Editing a nanobody against a Kineosporia SMI1/KNR4 family protein

The target is an SMI1/KNR4 family protein from Kineosporia: MPDQQPLTVEEWQAFLTEFSRRVLTSPEQTVDRFDPTTELGFVTVPRFSPEVLEKSWLGSDPCSESDIAAAEARLGRALPSRFRNFYLVSNGWTDAGRYGEDVWPIEKIDWLRNADPELVEVWLEVYDEDEATILKTSLLIGYADGGAGDYWLLKPPSTDTDSEWTAYQWGPGSAGDPEPYENFAVLMSEYFDEVVVEG

The starting nanobody, numbered sequentially along its chain: QVQLVETGGGLVQAGGSLRLSCATSGFTFNILIGGWYRQAPGKERELVASIHSDGRIKYADSVKGRFTISRDNAKNTISLEMNSLKPDDTAVYYCNILEFGLLSKRNWGQGTQVTVSS

The two are predicted to dock like this:
């Protein structure tokens, strides 16, 4: 079985190949998509595009080292190894989480305070300092499309170390604080582990 | 089209009570956080009370124990019961909601005046 905490480009390639196989062969092959032009406000469509099914790949083309360097310059910070090595295999990922979260292309990721400033502003006004620190300092890397409210966050350590960043899954519309995971690879493994391959 | 309509403001004697109500409409998604803010002349707008969709409530220290925020999802209203009013509570009170969606969006009412006489 592929390593559930991939670090290297090779480990990520193996993990994501198996991830794609599990998800693409899962029982759920349709989704409801918001569509204000219909009487019901949604339409049921195939979950996967023909291109995804043909390629057996939930991701896209890899980033180059220069793509990563440009993103790090824009963000003002070097990305942790497990996370950056993911992008060397795939520039984003579709259906990364159990609630339909995508991992965004590297060009789209941004600090939560920049990406959703009004959410951060209100949260800082009404919640405790510990939660405020997570929201103020975390990178938004993914989101469940269609308003499900599940954000994927990476919080850099408070000290400048080579350690991985703590990952969070957070539904602002549901009870509870952001749920922590040791790093990005562990967060990715949650849905991977749930999608059991039938024998 | 999002609309917020505040009602219930007015003039009241110190020690008295008022109930503010915010009728909300035109949202695509459920309200994530509803709240009441106030702004007295010459001061910055400040949070008075908030209520989250998960039931969590926060009050400003200056109103805790005297004010109660509530929401009625069936009527799409957010209310503020204000008891033991003091002259320092005099301000324009604004309803504010954070609508959850693809990009979260704050919406403000036009405000209702509360004046507490000594």
């Amino acid at each position: 079985m592929p390593d559930q905490q991939p670090l290297t480009v090779e480990e990520w390639q193996a993990f994501l190949t198996e991830f794609s196989r599990r998800v693409l062969t899962s029982p759920e092959q349709t989704v409801d998509r918001f569509d204000p032009t219909t009487e019901l406000g949604f339409v049921t469509v195939p979950r996967f595009s023909p291109e995804v099914l043909e390629k057996s790949w939930l991701g896209s083309d890899p980033c180059s080292e220069s793509d990563i360097a440009a993103a790090e310059a824009r963000l003002g910070r070097a990305l942790p190894s497990r996370f950056r090595n993911f992008y060397l295999v795939s520039n984003g990922w579709t259906d990364a989480g159990r609630y339909g979260e995508d991992v965004w292309p590297i060009e789209k990721i941004d600090w939560l305070r920049n990406a959703d400033p009004e959410l951060v502003e209100v949260w800082l006004e009404v919640y405790d300092e510990d939660e405020a620190t997570i929201l103020k300092t975390s990178l938004l890397i993914g989101y469940a499309d269609g308003g499900a409210g599940d954000y994927w966050l990476l919080k850099p350590p408070s000290t400048d170390t080579d350690s991985e960043w703590t990952a969070y899954q957070w539904g602002p519309g549901s009870a509870g604080d952001p749920e922590p995971y040791e790093n990005f690879a562990v967060l990715m493994s949650e849905y991977f582990d749930e999608v059991v391959v039938e024998g | 089209q999002v609309q917020l309509v505040e009602t219930g403001g007015g003039l009241v004697q110190a020690g008295g009570s008022l109930r503010l109500s915010c009728a909300t409409s035109g949202f695509t998604f459920n309200i994530l956080i509803g709240g009441w803010y106030r702004q007295a002349p010459g001061k910055e707008r400040e949070l008075v009370a908030s209520i989250h969709s998960d039931g969590r409530i926060k009050y400003a220290d200056s109103v805790k124990g005297r004010f109660t925020i509530s929401r009625d999802n069936a009527k799409n209203t957010i209310s503020l019961e204000m008891n033991s009013l003091k002259p320092d509570d005099t301000a324009v009170y604004y309803c504010n909601i954070l609508e959850f969606g693809l990009l979260s969006k704050r919406n403000w009412g036009q405000g209702t005046q509360v004046t507490v006489s000594s």

All structures and changes in binding described here are computed, not measured.

What does I33V do in the binder's CDR1?

Result: Predicted binding is weaker, so the starting design remains the reference. Ile33 rests against the target's Val122, and the variant cannot be placed reliably. Valine, one carbon shorter, may fill this hydrophobic spot less well.

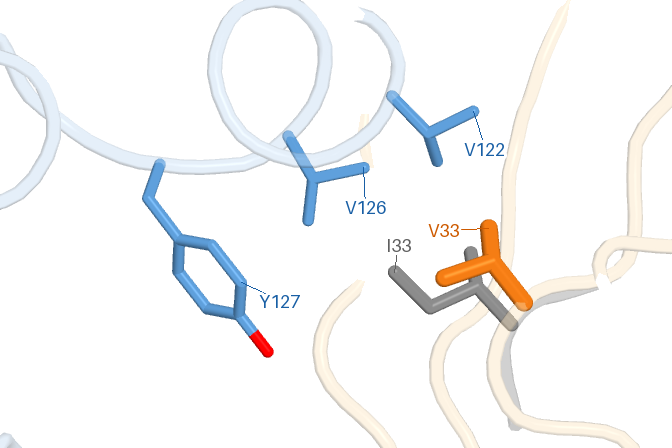
I33V near Val122, Val126 and Tyr127, with the old side chain gray, the new one orange and target residues blue. These views use one predicted model apiece and draw its polar contacts as dashes; the discussion ignores those that don't recur across predictions.

How do F100H and L103R fare together in CDR3?

Result: Predicted affinity rises, and this variant becomes the reference. Histidine keeps phenylalanine's contact with target Pro172 and trades Ala148 for Tyr151. Leu103 only grazed the target, whereas arginine lies against its Pro117. Either edit could be responsible for the gain, which comes despite binder Gly101 losing a hydrogen bond to target Tyr143.

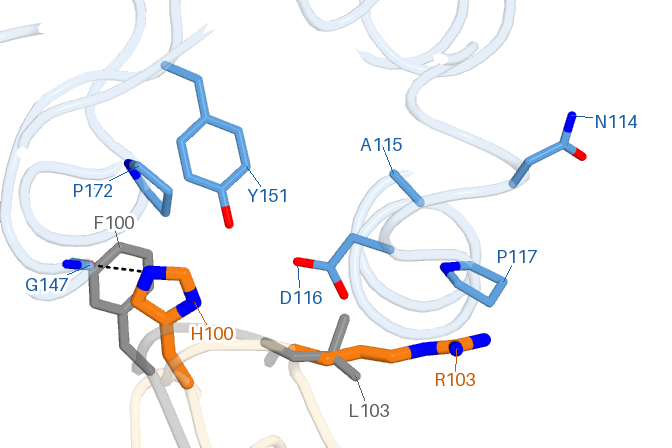
F100H and L103R with target Pro117, Tyr151 and Pro172.

What about D54N in CDR2?

Result: The edit is predicted to be beneficial and is carried forward. Aspartate only brushed the target's Gly173–Ala175 loop. Asparagine hydrogen-bonds to the backbone of Gly173 and Ser174 and rests on Ala175. Its neutral amide can donate hydrogen bonds, which probably suits this loop better than a carboxylate.

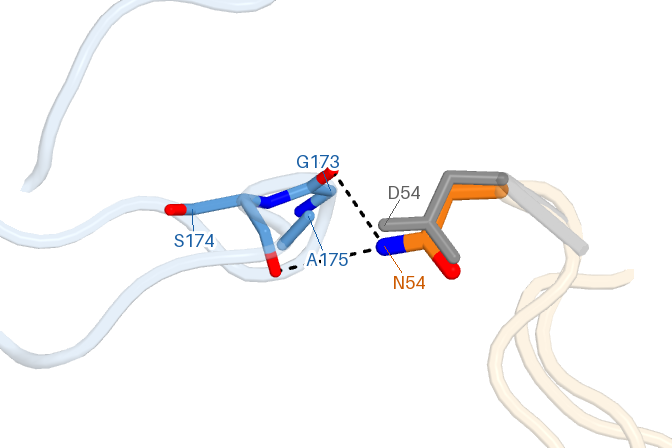
D54N beside target Gly173, Ser174 and Ala175.

How does K105N in CDR3 compare?

Result: Predicted binding is much weaker, and the edit is dropped. Lys105 hardly reaches target Glu118, yet the variant has no dependable placement. Losing a positive charge near an acidic surface may matter, but the contacts do not explain so large an effect.

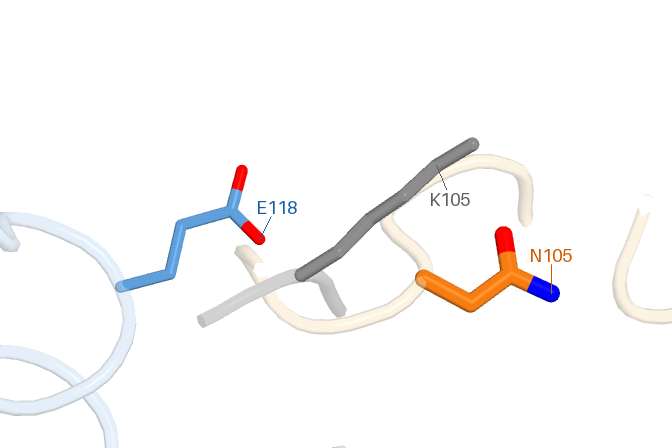
K105N laid onto the reference pose, near target Glu118.

What happens with G34S in CDR1 and R103P in CDR3?

Result: The pair is expected to enhance affinity and joins the reference. Binder position 34 makes no steady target contact before or after. Proline gives up arginine's contact with target Pro117, but neighboring Leu102 now also meets target Trp104, Asp116 and Leu140. Proline may hold the loop in a helpful shape, although its effect cannot be separated from serine's.

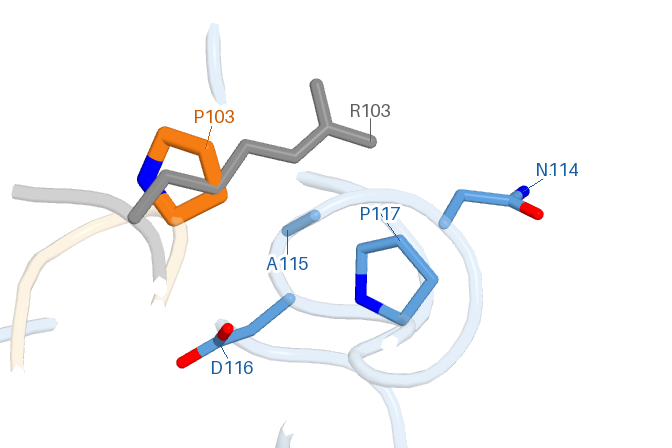
R103P near target Ala115, Asp116 and Pro117.

What follows from L102Q and K105P in CDR3?

Result: Predicted affinity falls sharply, so the reference stands. Leu102 sat among target Trp104, Asp116, Leu140 and Tyr143, while Lys105 skimmed Glu118. The variant's position is uncertain. Polar glutamine may be ill suited to that largely hydrophobic patch, and proline may distort the loop.

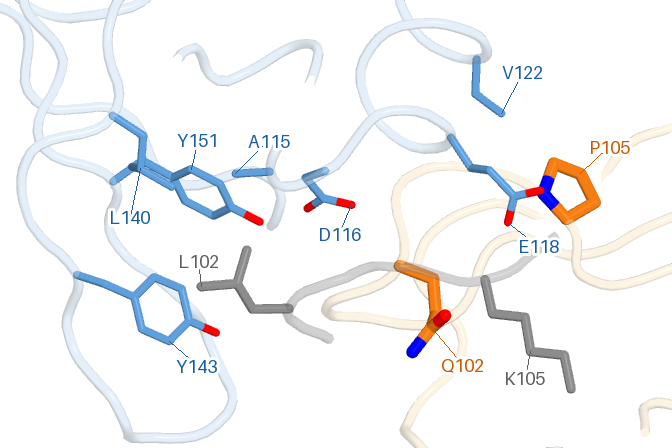
L102Q and K105P laid onto the reference pose, with target Glu118, Leu140 and Tyr143.

How does the binder respond to N54D in CDR2 with R106E in CDR3?

Result: This variant is far inferior by the score and is set aside. No reliable pose emerges. N54D undoes an earlier gain, while R106E replaces an arginine that formed salt bridges with target Glu121 and Glu125. Glutamate would probably be repelled there, though both edits may contribute.

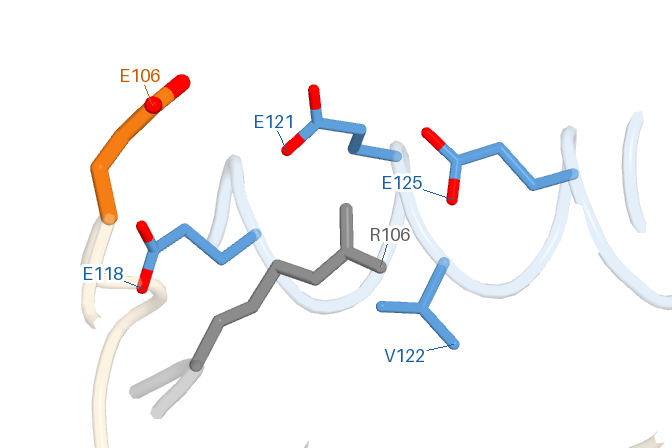
R106E laid onto the reference pose, facing target Glu118, Glu121 and Glu125.

What does I33V do in the current reference's CDR1?

Result: It is expected to reduce affinity greatly and is not kept. Isoleucine now touches target Val122 and Trp123, while valine reaches only Val122. Other contacts shift, and binder Tyr37 loses its hydrogen bond to target Glu125. Both tests of this edit suggest that isoleucine's extra reach matters.

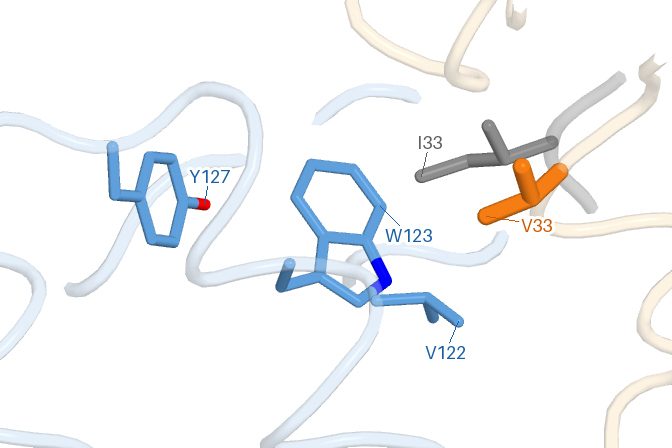
I33V with target Val122, Trp123 and Tyr127.

What is the effect of P103D and S104L in CDR3?

Result: The pair is predicted to be strongly deleterious, leaving the reference unchanged. The variant cannot be positioned with confidence. Ser104 hydrogen-bonded to target Asp116 through both backbone and side chain, and leucine lacks the hydroxyl. Aspartate also puts a negative charge near Asp116, which proline only grazed. Either could be costly.

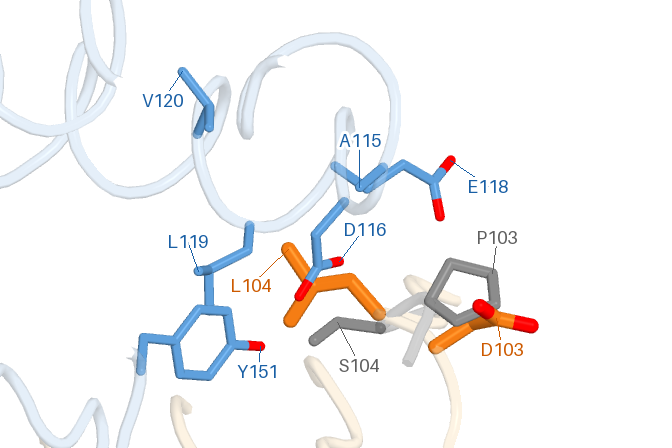
P103D and S104L laid onto the reference pose, near target Ala115, Asp116 and Leu119.

Where do H100S and L102I in CDR3 lead?

Result: Predicted binding is weaker, and neither edit is retained. Histidine lay against target Ala148, Gly149 and Pro172, but serine finds no steady partner. Isoleucine keeps Tyr143 and adds Tyr151 while losing leucine's contacts with Trp104, Asp116 and Leu140. The missing ring, the altered branching or both may loosen the fit.

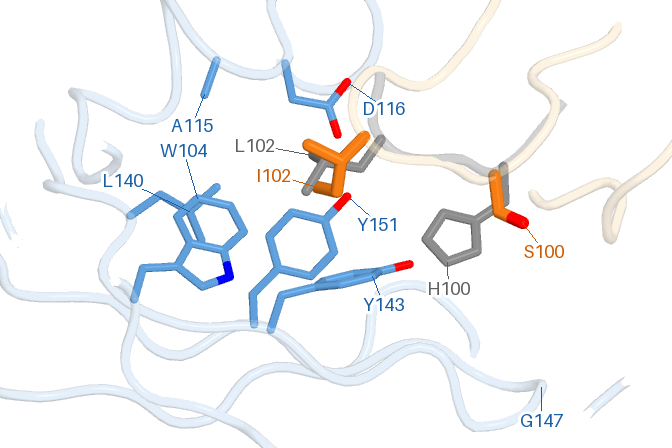
H100S and L102I with target Trp104, Leu140, Tyr143 and Tyr151.

How do L32W in CDR1 and R56I in CDR2 fare?

Result: Predicted affinity drops steeply, and the reference stays. The variant yields no trustworthy pose. Leu32 fitted against target Trp123 and Pro172, where tryptophan may be too bulky. Arg56 rested on target Tyr127 and formed salt bridges with Glu129 and Glu131, which isoleucine cannot make. The loss cannot be assigned to one edit.

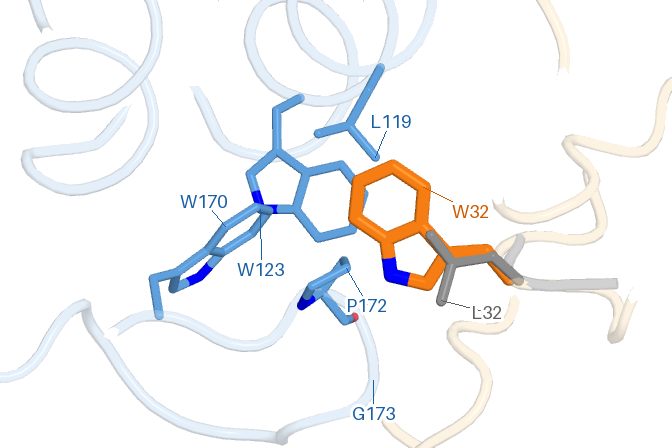
L32W laid onto the reference pose, near target Trp123, Trp170 and Pro172.

What about T28I in CDR1?

Result: The edit is predicted to be neutral and is not adopted. Neither side chain holds a steady contact with the target, which probably explains the tolerance. Binder His100 gains a hydrogen bond to target Tyr151, with no clear predicted benefit.

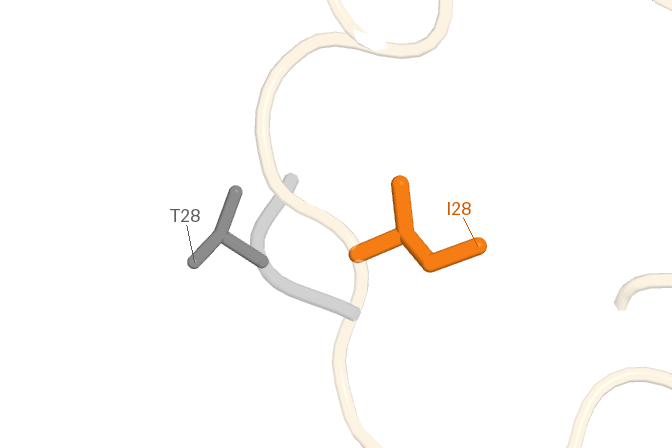
T28I, with no target residue close enough to be drawn.

What happens when K58P in CDR2 accompanies G101P in CDR3?

Result: Predicted binding is far weaker, so both are discarded. Pro58 preserves lysine's contact with target Val126, but binder Leu47 and Ser50 lose theirs. Gly101 was in light contact with target Asp116 and Tyr151, and proline has no steady partner. Either proline may force an unfavorable backbone shape.

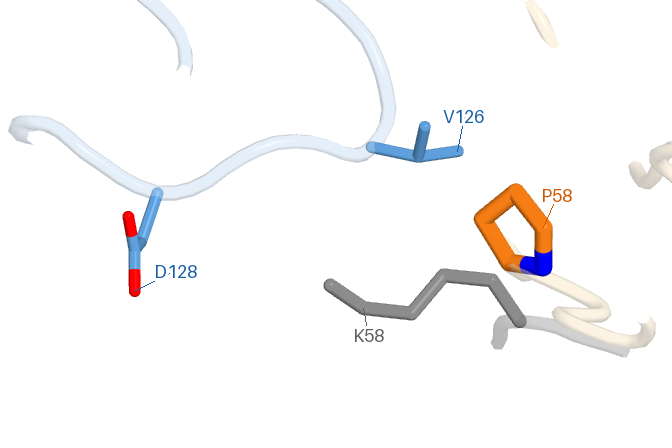
K58P near target Val126 and Asp128.

How does L32V in CDR1 compare?

Result: The variant is inferior by the score and is passed over. Valine touches target Trp123 and Pro172 just as leucine does, so the contacts offer no clear explanation. The shorter side chain may fill the space less snugly.

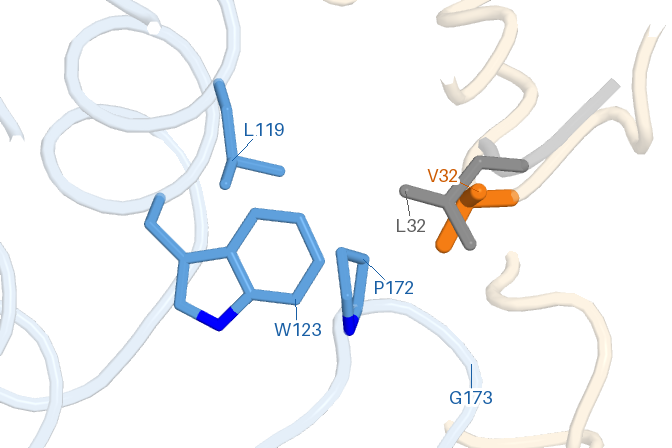
L32V with target Leu119, Trp123 and Pro172.

What comes of H52S in CDR2 with R106Q in CDR3?

Result: The pair is expected to reduce affinity, and the reference holds. His52 touched target Trp123 and Gly173 and hydrogen-bonded to the Pro172 backbone, whereas serine merely brushes Tyr127. Glutamine retains arginine's contacts with target Glu118 and Val122, but a hydrogen bond to Glu121 replaces the salt bridges to Glu121 and Glu125. Both losses plausibly contribute.

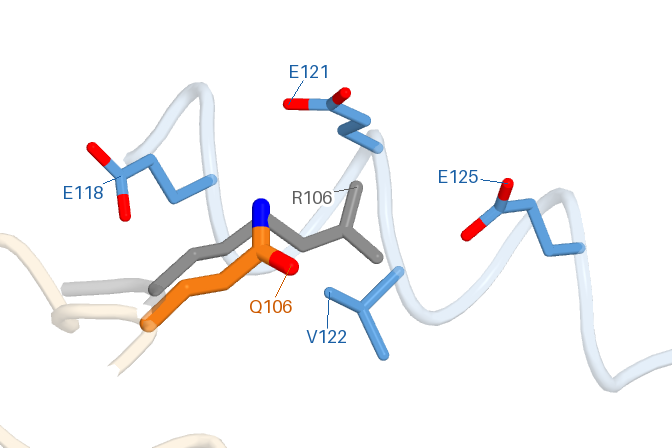
R106Q with target Glu118, Glu121, Val122 and Glu125.

What does S104F do in CDR3?

Result: Predicted affinity falls greatly, and the edit is rejected. The variant has no dependable placement. Phenylalanine cannot reproduce serine's side-chain hydrogen bond to target Asp116 and may crowd the site. Together with the S104L variant, this suggests a preference for a small polar residue.

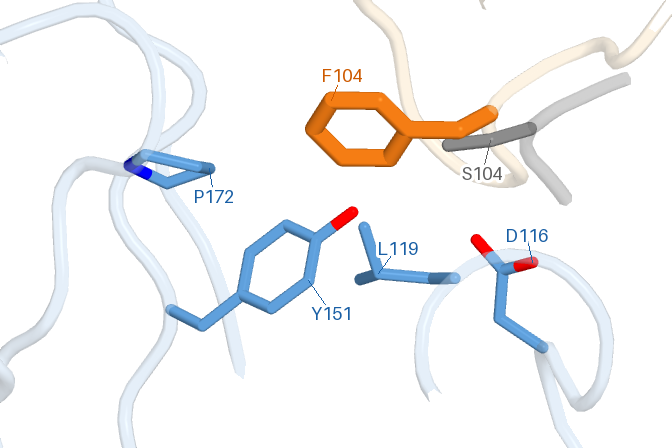
S104F laid onto the reference pose, near target Asp116, Leu119 and Tyr151.

The best design overall carries G34S, D54N, F100H and L103P. Its modelled interface is confident, and its predicted binding is far stronger than the starting design's: QVQLVETGGGLVQAGGSLRLSCATSGFTFNILISGWYRQAPGKERELVASIHSNGRIKYADSVKGRFTISRDNAKNTISLEMNSLKPDDTAVYYCNILEHGLPSKRNWGQGTQVTVSS

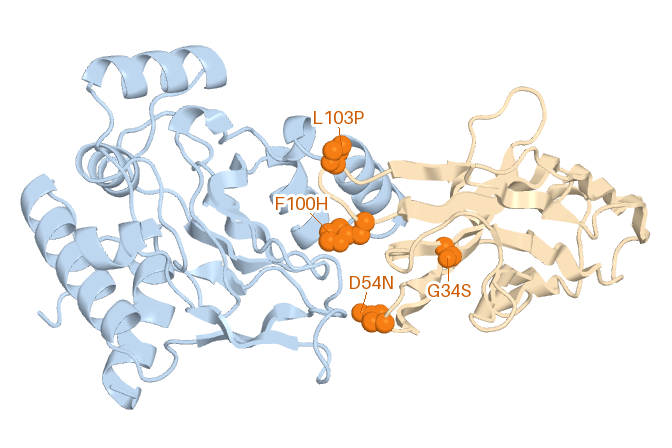
The final complex, with the target pale blue, the binder pale orange and side chains that differ from the start as orange spheres.

The predictions favor closely fitting hydrophobic side chains on the binder: Leu32 and Ile33 against target Trp123, Pro172 and Val122, and Leu102 against Trp104, Leu140 and Tyr143. Binder Leu47 and Leu98 add contacts along the target helix but were never varied. Histidine rings at binder positions 52 and 100 flank target Pro172, though their edits were only tested in pairs.

For polar contacts, the predictions favor a neutral hydrogen-bond donor at binder position 54, facing the target's Ser174 backbone, and a small hydroxyl-bearing residue at 104, facing Asp116. They also appear to favor arginines at 56 and 106 opposite the target's glutamates, and retaining Lys105. They argue against shortening binder residues 32 or 33, adding bulk at 104 and placing acids at 54 or, probably, 106. Proline depends on its setting: it belongs to an improved variant at 103, but only to poorer ones at 58, 101 and 105.